Mutations in a minibinder designed against Ferrimonas HypA

The target was the hydrogenase maturation factor HypA from Ferrimonas, a member of a family that helps deliver nickel to hydrogenases.

Target sequence: MHEMSLAEGIMQIVETQSKGHGNKVTKVILSLGELAGVEKEALEFGFEVVSNGTIAHGAILEYHPVSGSAFCFNCCAQVPLSKQGNPCPRCDGYQLTVIDGTQMQVKSMELE

Starting binder (63 residues): VIKIKFDDSDENEKQFLKIMKKIVREARKQGFSERKIYRIMKRIKPKKFKKLFRKYYKILLLD

Here is the predicted structure of the unmutated complex.
């Protein structure tokens, strides 16, 4: 499952970056791209599973959205893109190069 | 409460270079002038790409 692999990646980063602090992780802040194809509920379930028995179990995942965008060569302009595979909203063409919104990144965490 | 911010500068740089190389390649295939390609890259958002554009635009246009 794609979200399980993402949850494992988040937990690896959290575990590595929390070494030496000895504290409980209460929140993990993620940037989440609109085009990343991540189902939040599935990710949250996966993180609950992978964090069980660790200092991060019970931590809240907080999402900072990143808008999807692409460059349209027909319009010669950057345009919004809400789903990969959708046409340009201005011209309905497919001459698009995706610019932003494809990734999920772990930005920060909070510990107590 | 302790807050730890993670350094994602290397990943942002890799993403920027990958995307800009694709844009330059596609623009050249479509016959865009080098000046027009420069303007396209300069105007691309988000803001985090602005510093990377200044750092890399000459290299990106040499190919």
């Amino acid at each position: 499952m794609h979200e399980m692999s993402l949850a494992e990646g988040i937990m690896q980063i959290v575990e590595t970056q929390s070494k030496g602090h000895g504290n409980k992780v209460t929140k993990v802040i993620l940037s989440l791209g609109e085009l990343a194809g991540v189902e939040k509920e599935a990710l949250e379930f996966g993180f609950e599973v992978v964090s069980n028995g660790t200092i991060a179990h019970g931590a809240i995942l907080e999402y900072h959205p990143v808008s999807g965008s692409a460059f349209c060569f027909n319009c010669c302009a950057q345009v919004p893109l809400s789903k990969q595979g959708n046409p340009c909203p201005r011209c309905d063409g497919y001459q698009l190069t995706v610019i932003d919104g494809t990734q999920m990144q772990v930005k920060s965490m909070e510990l107590e | 409460v302790i807050k730890i911010k993670f350094d994602d500068s290397d990943e942002n740089e890799k993403q920027f270079l990958k995307i800009m190389k694709k844009i330059v390649r596609e623009a050249r295939k479509q016959g865009f002038s080098e000046r027009k390609i420069y303007r396209i890259m300069k105007r691309i958002k988000p803001k985090k790409f602005k510093k990377l554009f200044r750092k890399y635009y000459k290299i990106l246009l040499l190919d």

The site comprised the target strand from Q105 to L111, neighbouring residues I13, Q17 and H21, and a surface formed by F71, F73, C76, Q78, T97, I99 and D100. The binder met the first region with its N-terminal strand and the second with its helices and loops. All structures and outcomes were computed predictions, and none was verified experimentally. Each mutant was made from the running best, initially the starting binder, and all mutations refer to the binder.

1. In comparison to the running best, the binder carrying D8N+K48R showed a predicted gain in affinity. N8 gave up a salt bridge to target K107 but contacted target Q105 and hydrogen-bonded to the V106 backbone. Position 48, in the third helix, went from no stable contact to a salt bridge with target D100, possibly through arginine's longer reach. Either mutation could have been responsible, and both were carried forward.

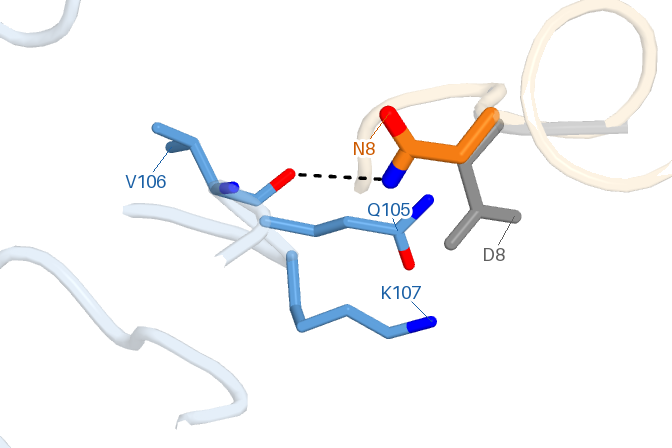
D8N with target Q105, V106 and K107; close-ups show the old side chain in gray, the new in orange and target residues in blue. Only one of the repeated predictions is pictured each time, with dashes for its possible hydrogen bonds; the text counts only contacts that most of the models share.

2. The Q30T+F32L+K36Y+F49R mutant was predicted to bind much less strongly than the running best. Positions 30 and 32 largely withdrew from target F73, R49 only grazed target I99 where phenylalanine had packed, and the R48 salt bridge disappeared. A new contact between Y36 and target C76 apparently could not compensate.

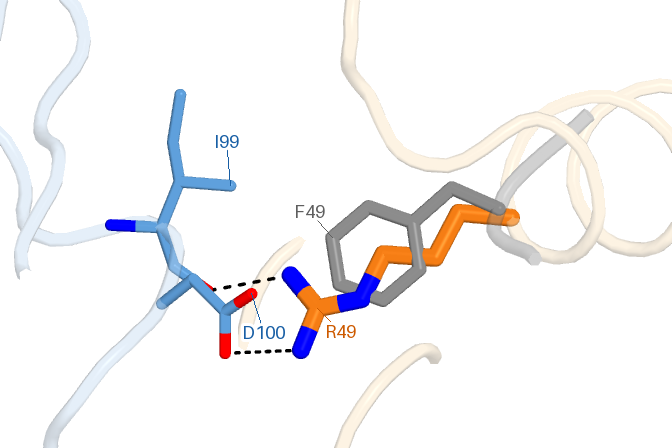
F49R with target I99 and D100.

3. Carrying I23L+E26Q+A27E+I44R, the binder was predicted to bind far worse than the running best. In the first helix, L23 reached target F71 and F73 but left I99, while Q26 still touched F73. Loop residue 44 traded its contact with target I99 for a backbone hydrogen bond to Q78. Uncovering I99 and placing the charged E27 beside target F73 were both plausible costs.

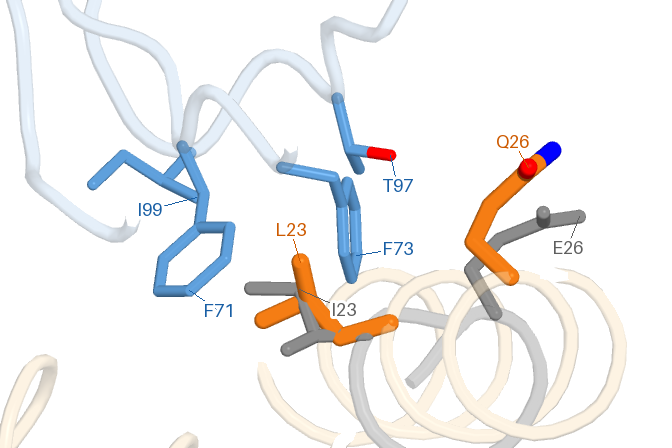
I23L+E26Q with target F71, F73, T97 and I99.

4. Of the running best and the I2V+N12Y mutant, the better predicted binder was the running best. V2 preserved both backbone pairing and packing with target L111. Y12, in the first helix, lost the asparagine's hydrogen bond to target Q105 and found no replacement, making it the likelier cause.

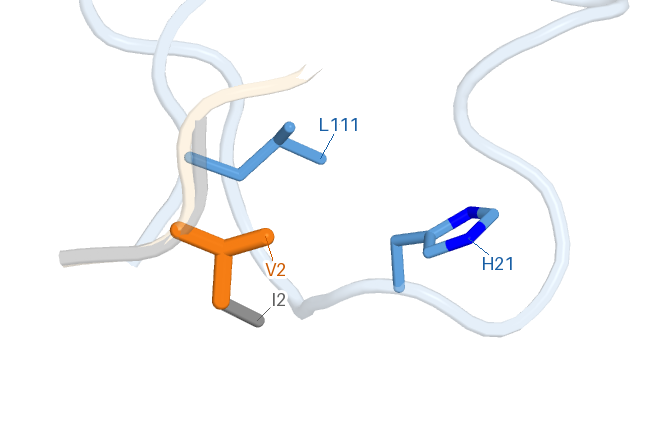
I2V with target H21 and L111.

5. Relative to the running best, I2K+E26Q+A27L+R43D gave a predicted gain in affinity. K2 kept its backbone bond to target L111 while its side chain shifted to H21. Where alanine had scarcely reached target F73, L27 lay against both F71 and F73, and binder I23 also gained F71. Q26 stayed on target F73 and D43 made no lasting contact. Fuller hydrophobic cover of the two rings probably helped, although binder Q30 and F32 drew away from F73. This mutant became the running best.

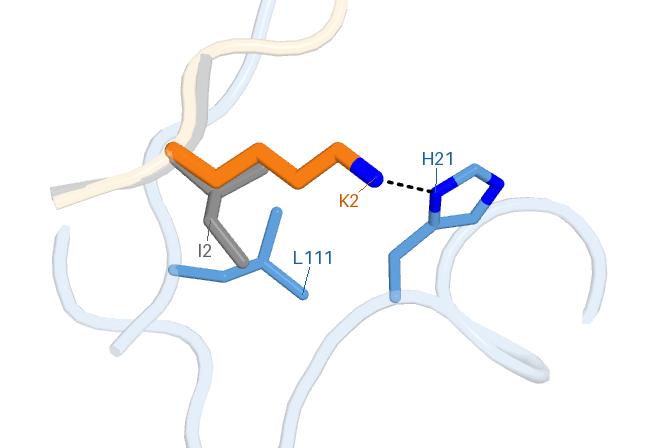
I2K with target H21 and L111.

6. The F6I+M20R+Q30K+F32M mutant appeared, in the model, to bind less strongly than the running best. I6 retained strand pairing with target K107 but no longer reached I13 or S108. R20 lost the methionine's contact with target I99, M32 loosened from C76, and K30 remained marginal. The cost could not be assigned among these scattered losses.

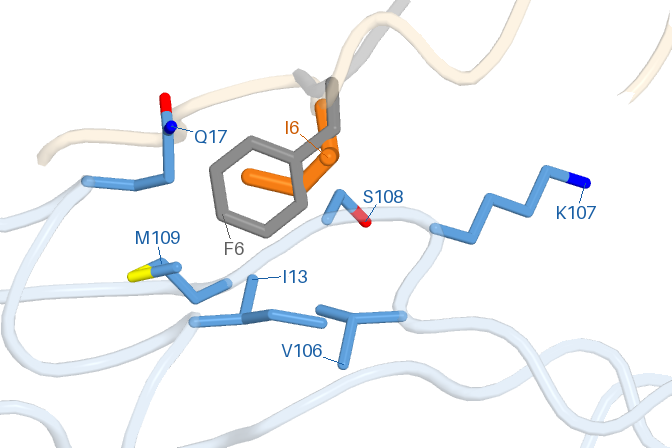
F6I with target I13, Q17 and V106 to M109.

7. Carrying K21R+Q26E+P46I, the binder was expected to bind like the running best, which was retained. Position 21 stayed clear of the target, and E26 touched target F73 as glutamine had. Loop residue I46 settled against target I99 and D100, but binder M20 and I23 left I99, so gains and losses may have cancelled.

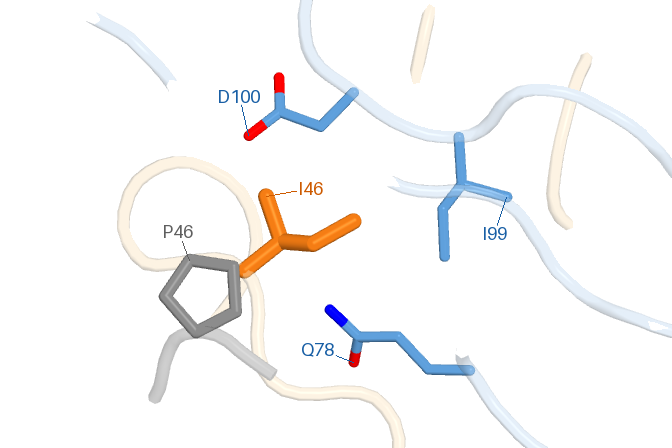
P46I with target Q78, I99 and D100.

8. Between the running best and the F6I+N12D+M20F+K45P mutant, the prediction favored the running best. I6 again covered less of the target, while D12 and F20 preserved contacts with target Q105 and I99, respectively. P45 lost the backbone hydrogen bond to target Q78, possibly because proline has no amide hydrogen and constrains the loop.

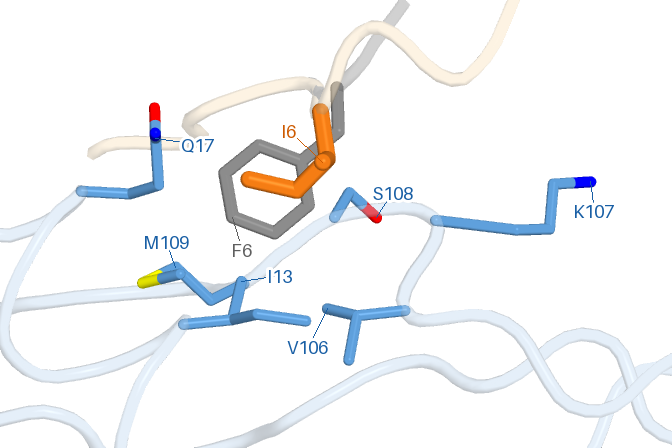
F6I with target I13, Q17 and V106 to M109.

9. Compared with the running best, the binder carrying K3Q+I4V+E11L+L27D showed a large predicted loss of affinity. The complex could not be modelled reliably, so new contacts were unknown. Previously, K3 had touched target S108 and E110, I4 had lain against H21, M109 and L111, and E11 had been peripheral. Replacing L27 with a carboxylate beside target F71 and F73 was a plausible but unproven cause.

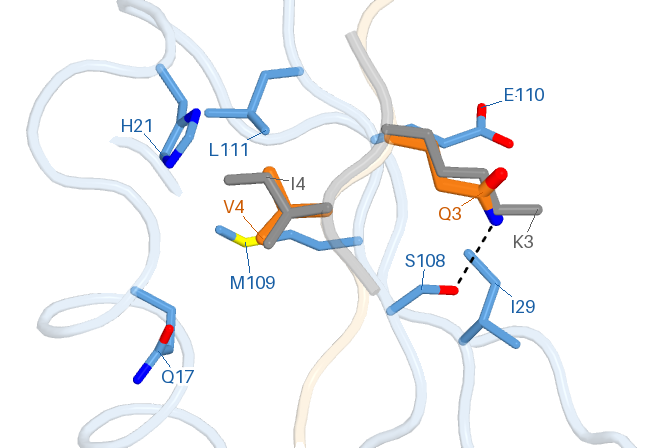
I4V+K3Q with nearby target residues including H21 and S108 to L111.

10. The F6D+N12H+I19D mutant was predicted to bind far less strongly than the running best. D6 kept its backbone bond to target K107 but packed only against V106. H12 lost the hydrogen bond to target Q105, D19 merely brushed I99, and binder N8 disengaged. Aspartate, being short and costly to dehydrate, was probably a poor substitute at both hydrophobic positions.

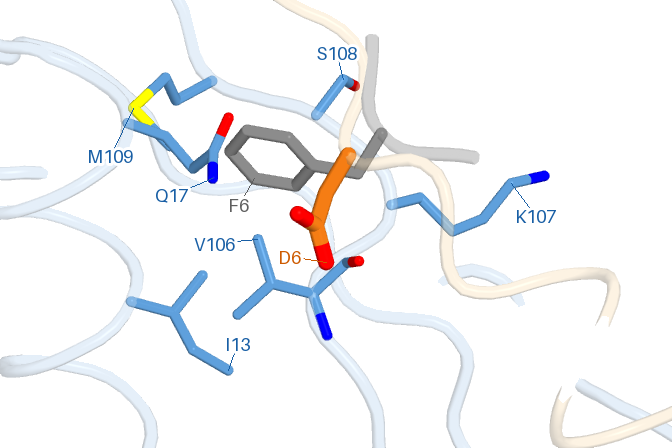
F6D with target I13, Q17 and V106 to M109.

11. With K2N+I19W+I23M+Q30L, the binder was modelled as binding much worse than the running best. N2 and W19 gained hydrogen bonds to the target backbone at H21 and V98, respectively, and L30 reached target F73. M23 kept target F71, F73 and T97 but lost I99, and binder M20, I40 and M41 also shed contacts. The new side chains may have unsettled the helices, but the contacts did not clearly explain so large a drop.

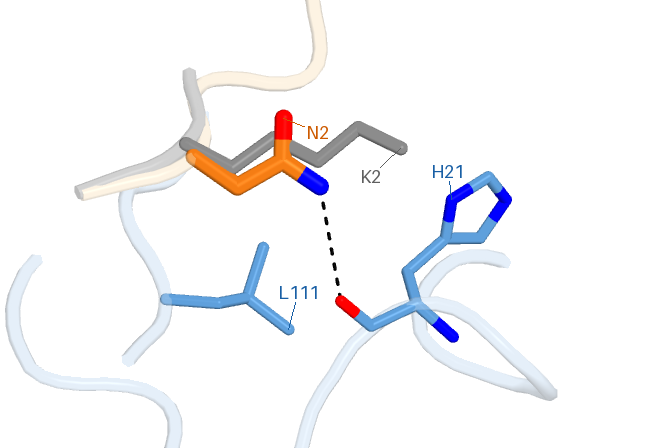
K2N with target H21 and L111.

12. Of the running best and the K5E+F6I+F49L mutant, the better predicted binder was the mutant, which was carried forward. The contacts did not explain this: I6 covered less of the target than phenylalanine, L49 kept target D100 but left I99, and E5 remained marginal. A glutamate near target K107 might have been electrostatically favorable. F6I was evidently tolerated, so it need not have caused the losses in mutants 6 and 8.

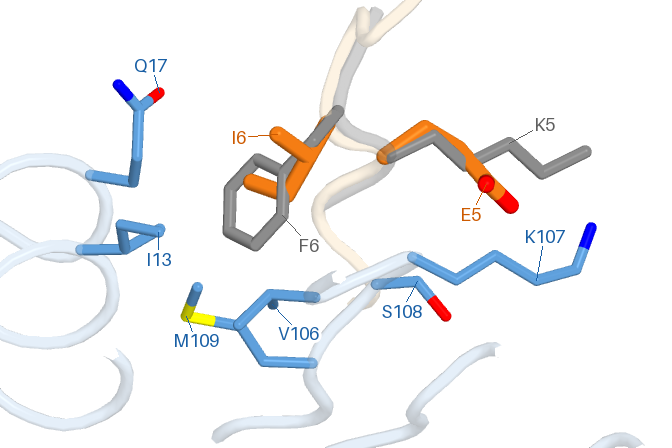
F6I+K5E with target I13, Q17 and V106 to M109.

13. Against the running best, I23R+F32L gave a large predicted loss of affinity. R23 retained target F71 and T97 but lost F73 and I99, and L32 no longer reached target C76. A charged side chain probably suited this largely nonpolar patch poorly, although F32L had also been part of the much weaker prediction for mutant 2.

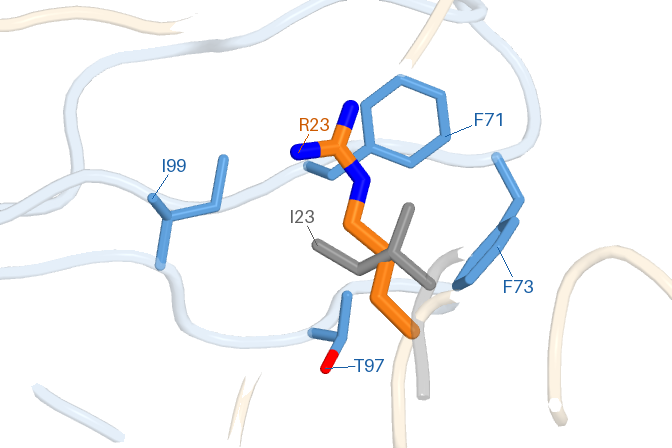
I23R with target F71, F73, T97 and I99.

14. The V1H+I23T+K45T mutant was expected to bind much less strongly than the running best. The smaller, more polar T23 held only target T97, leaving F71, F73 and I99. H1 slipped off target E110, and T45 lost the backbone bond to Q78. Every replacement of I23 had now accompanied a large predicted loss, suggesting that its shape mattered as well as its hydrophobicity.

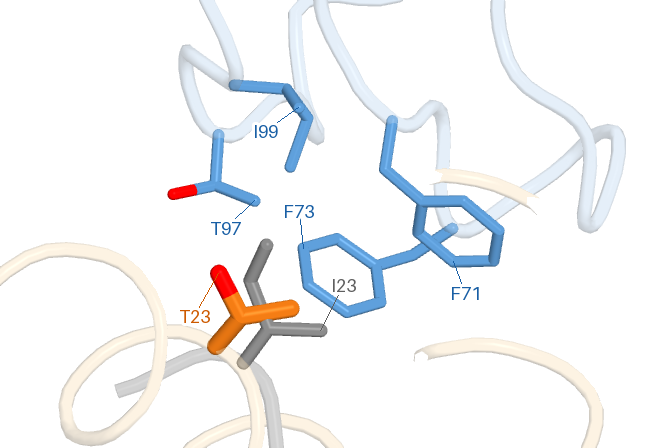
I23T with target F71, F73, T97 and I99.

15. Carrying N12D+R28K+Q30M+K45E, the binder was predicted to bind about as well as the running best, which was kept. D12 preserved the hydrogen bond to target Q105, and E45 the backbone bond to Q78. K28 stayed off the interface, while M30 reached target F73 without evident benefit. Charge at positions 12 and 45 seemed to matter little while those bonds survived.

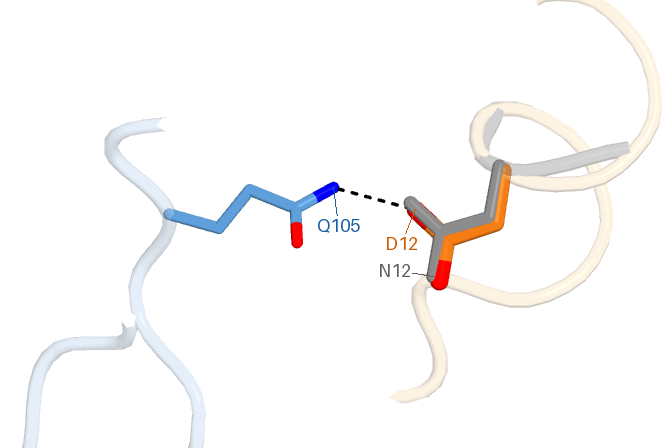
N12D with target Q105.

16. Of the running best and the K2S+N12F+L27I mutant, the stronger predicted binder was the running best. S2 still paired with target L111 but no longer reached H21, and F12 could not hydrogen-bond to Q105. I27 touched target F71 and F73 as leucine had, so positions 2 and 12 were the likelier causes.

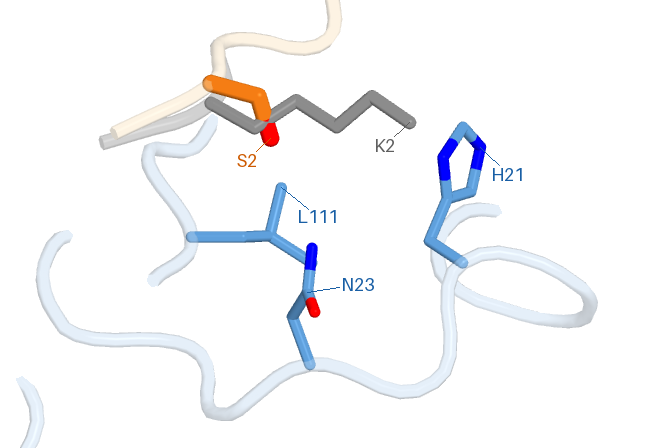
K2S with target H21, N23 and L111.

The best design overall was mutant 12, which carried I2K+K5E+F6I+D8N+E26Q+A27L+R43D+K48R+F49L relative to the start. It had a confidently modelled interface and was predicted to bind far better than the starting binder.

Final binder: VKKIEIDNSDENEKQFLKIMKKIVRQLRKQGFSERKIYRIMKDIKPKRLKKLFRKYYKILLLD

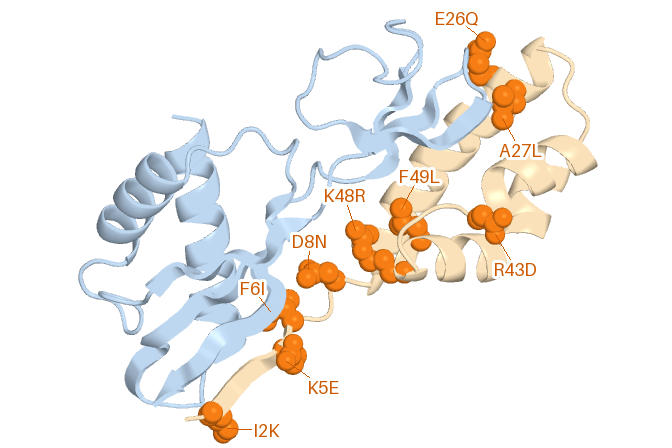
The final complex, with the target in pale blue, the binder in pale orange and side chains differing from the start as orange spheres.

No mutation was tested alone, so individual preferences remained inferences. The predictions favored a binder strand paired through positions 2, 4 and 6 with target L111, M109 and K107, with lysine at 2 reaching target H21, isoleucine at 4, and isoleucine or phenylalanine at 6. They also favored hydrophobic cover of target F71, F73 and I99, centred on binder I23 and supported by I19 and L27, with F32 against target C76. Favored polar contacts were binder N8 to the target V106 backbone, asparagine or aspartate at 12 to target Q105, the backbone at 45 to target Q78, and R48 to target D100. The changes to avoid, according to the predictions, were any of the tested replacements of I23 or F32, acidic residues at 6, 19 or 27, and aromatic residues at 12.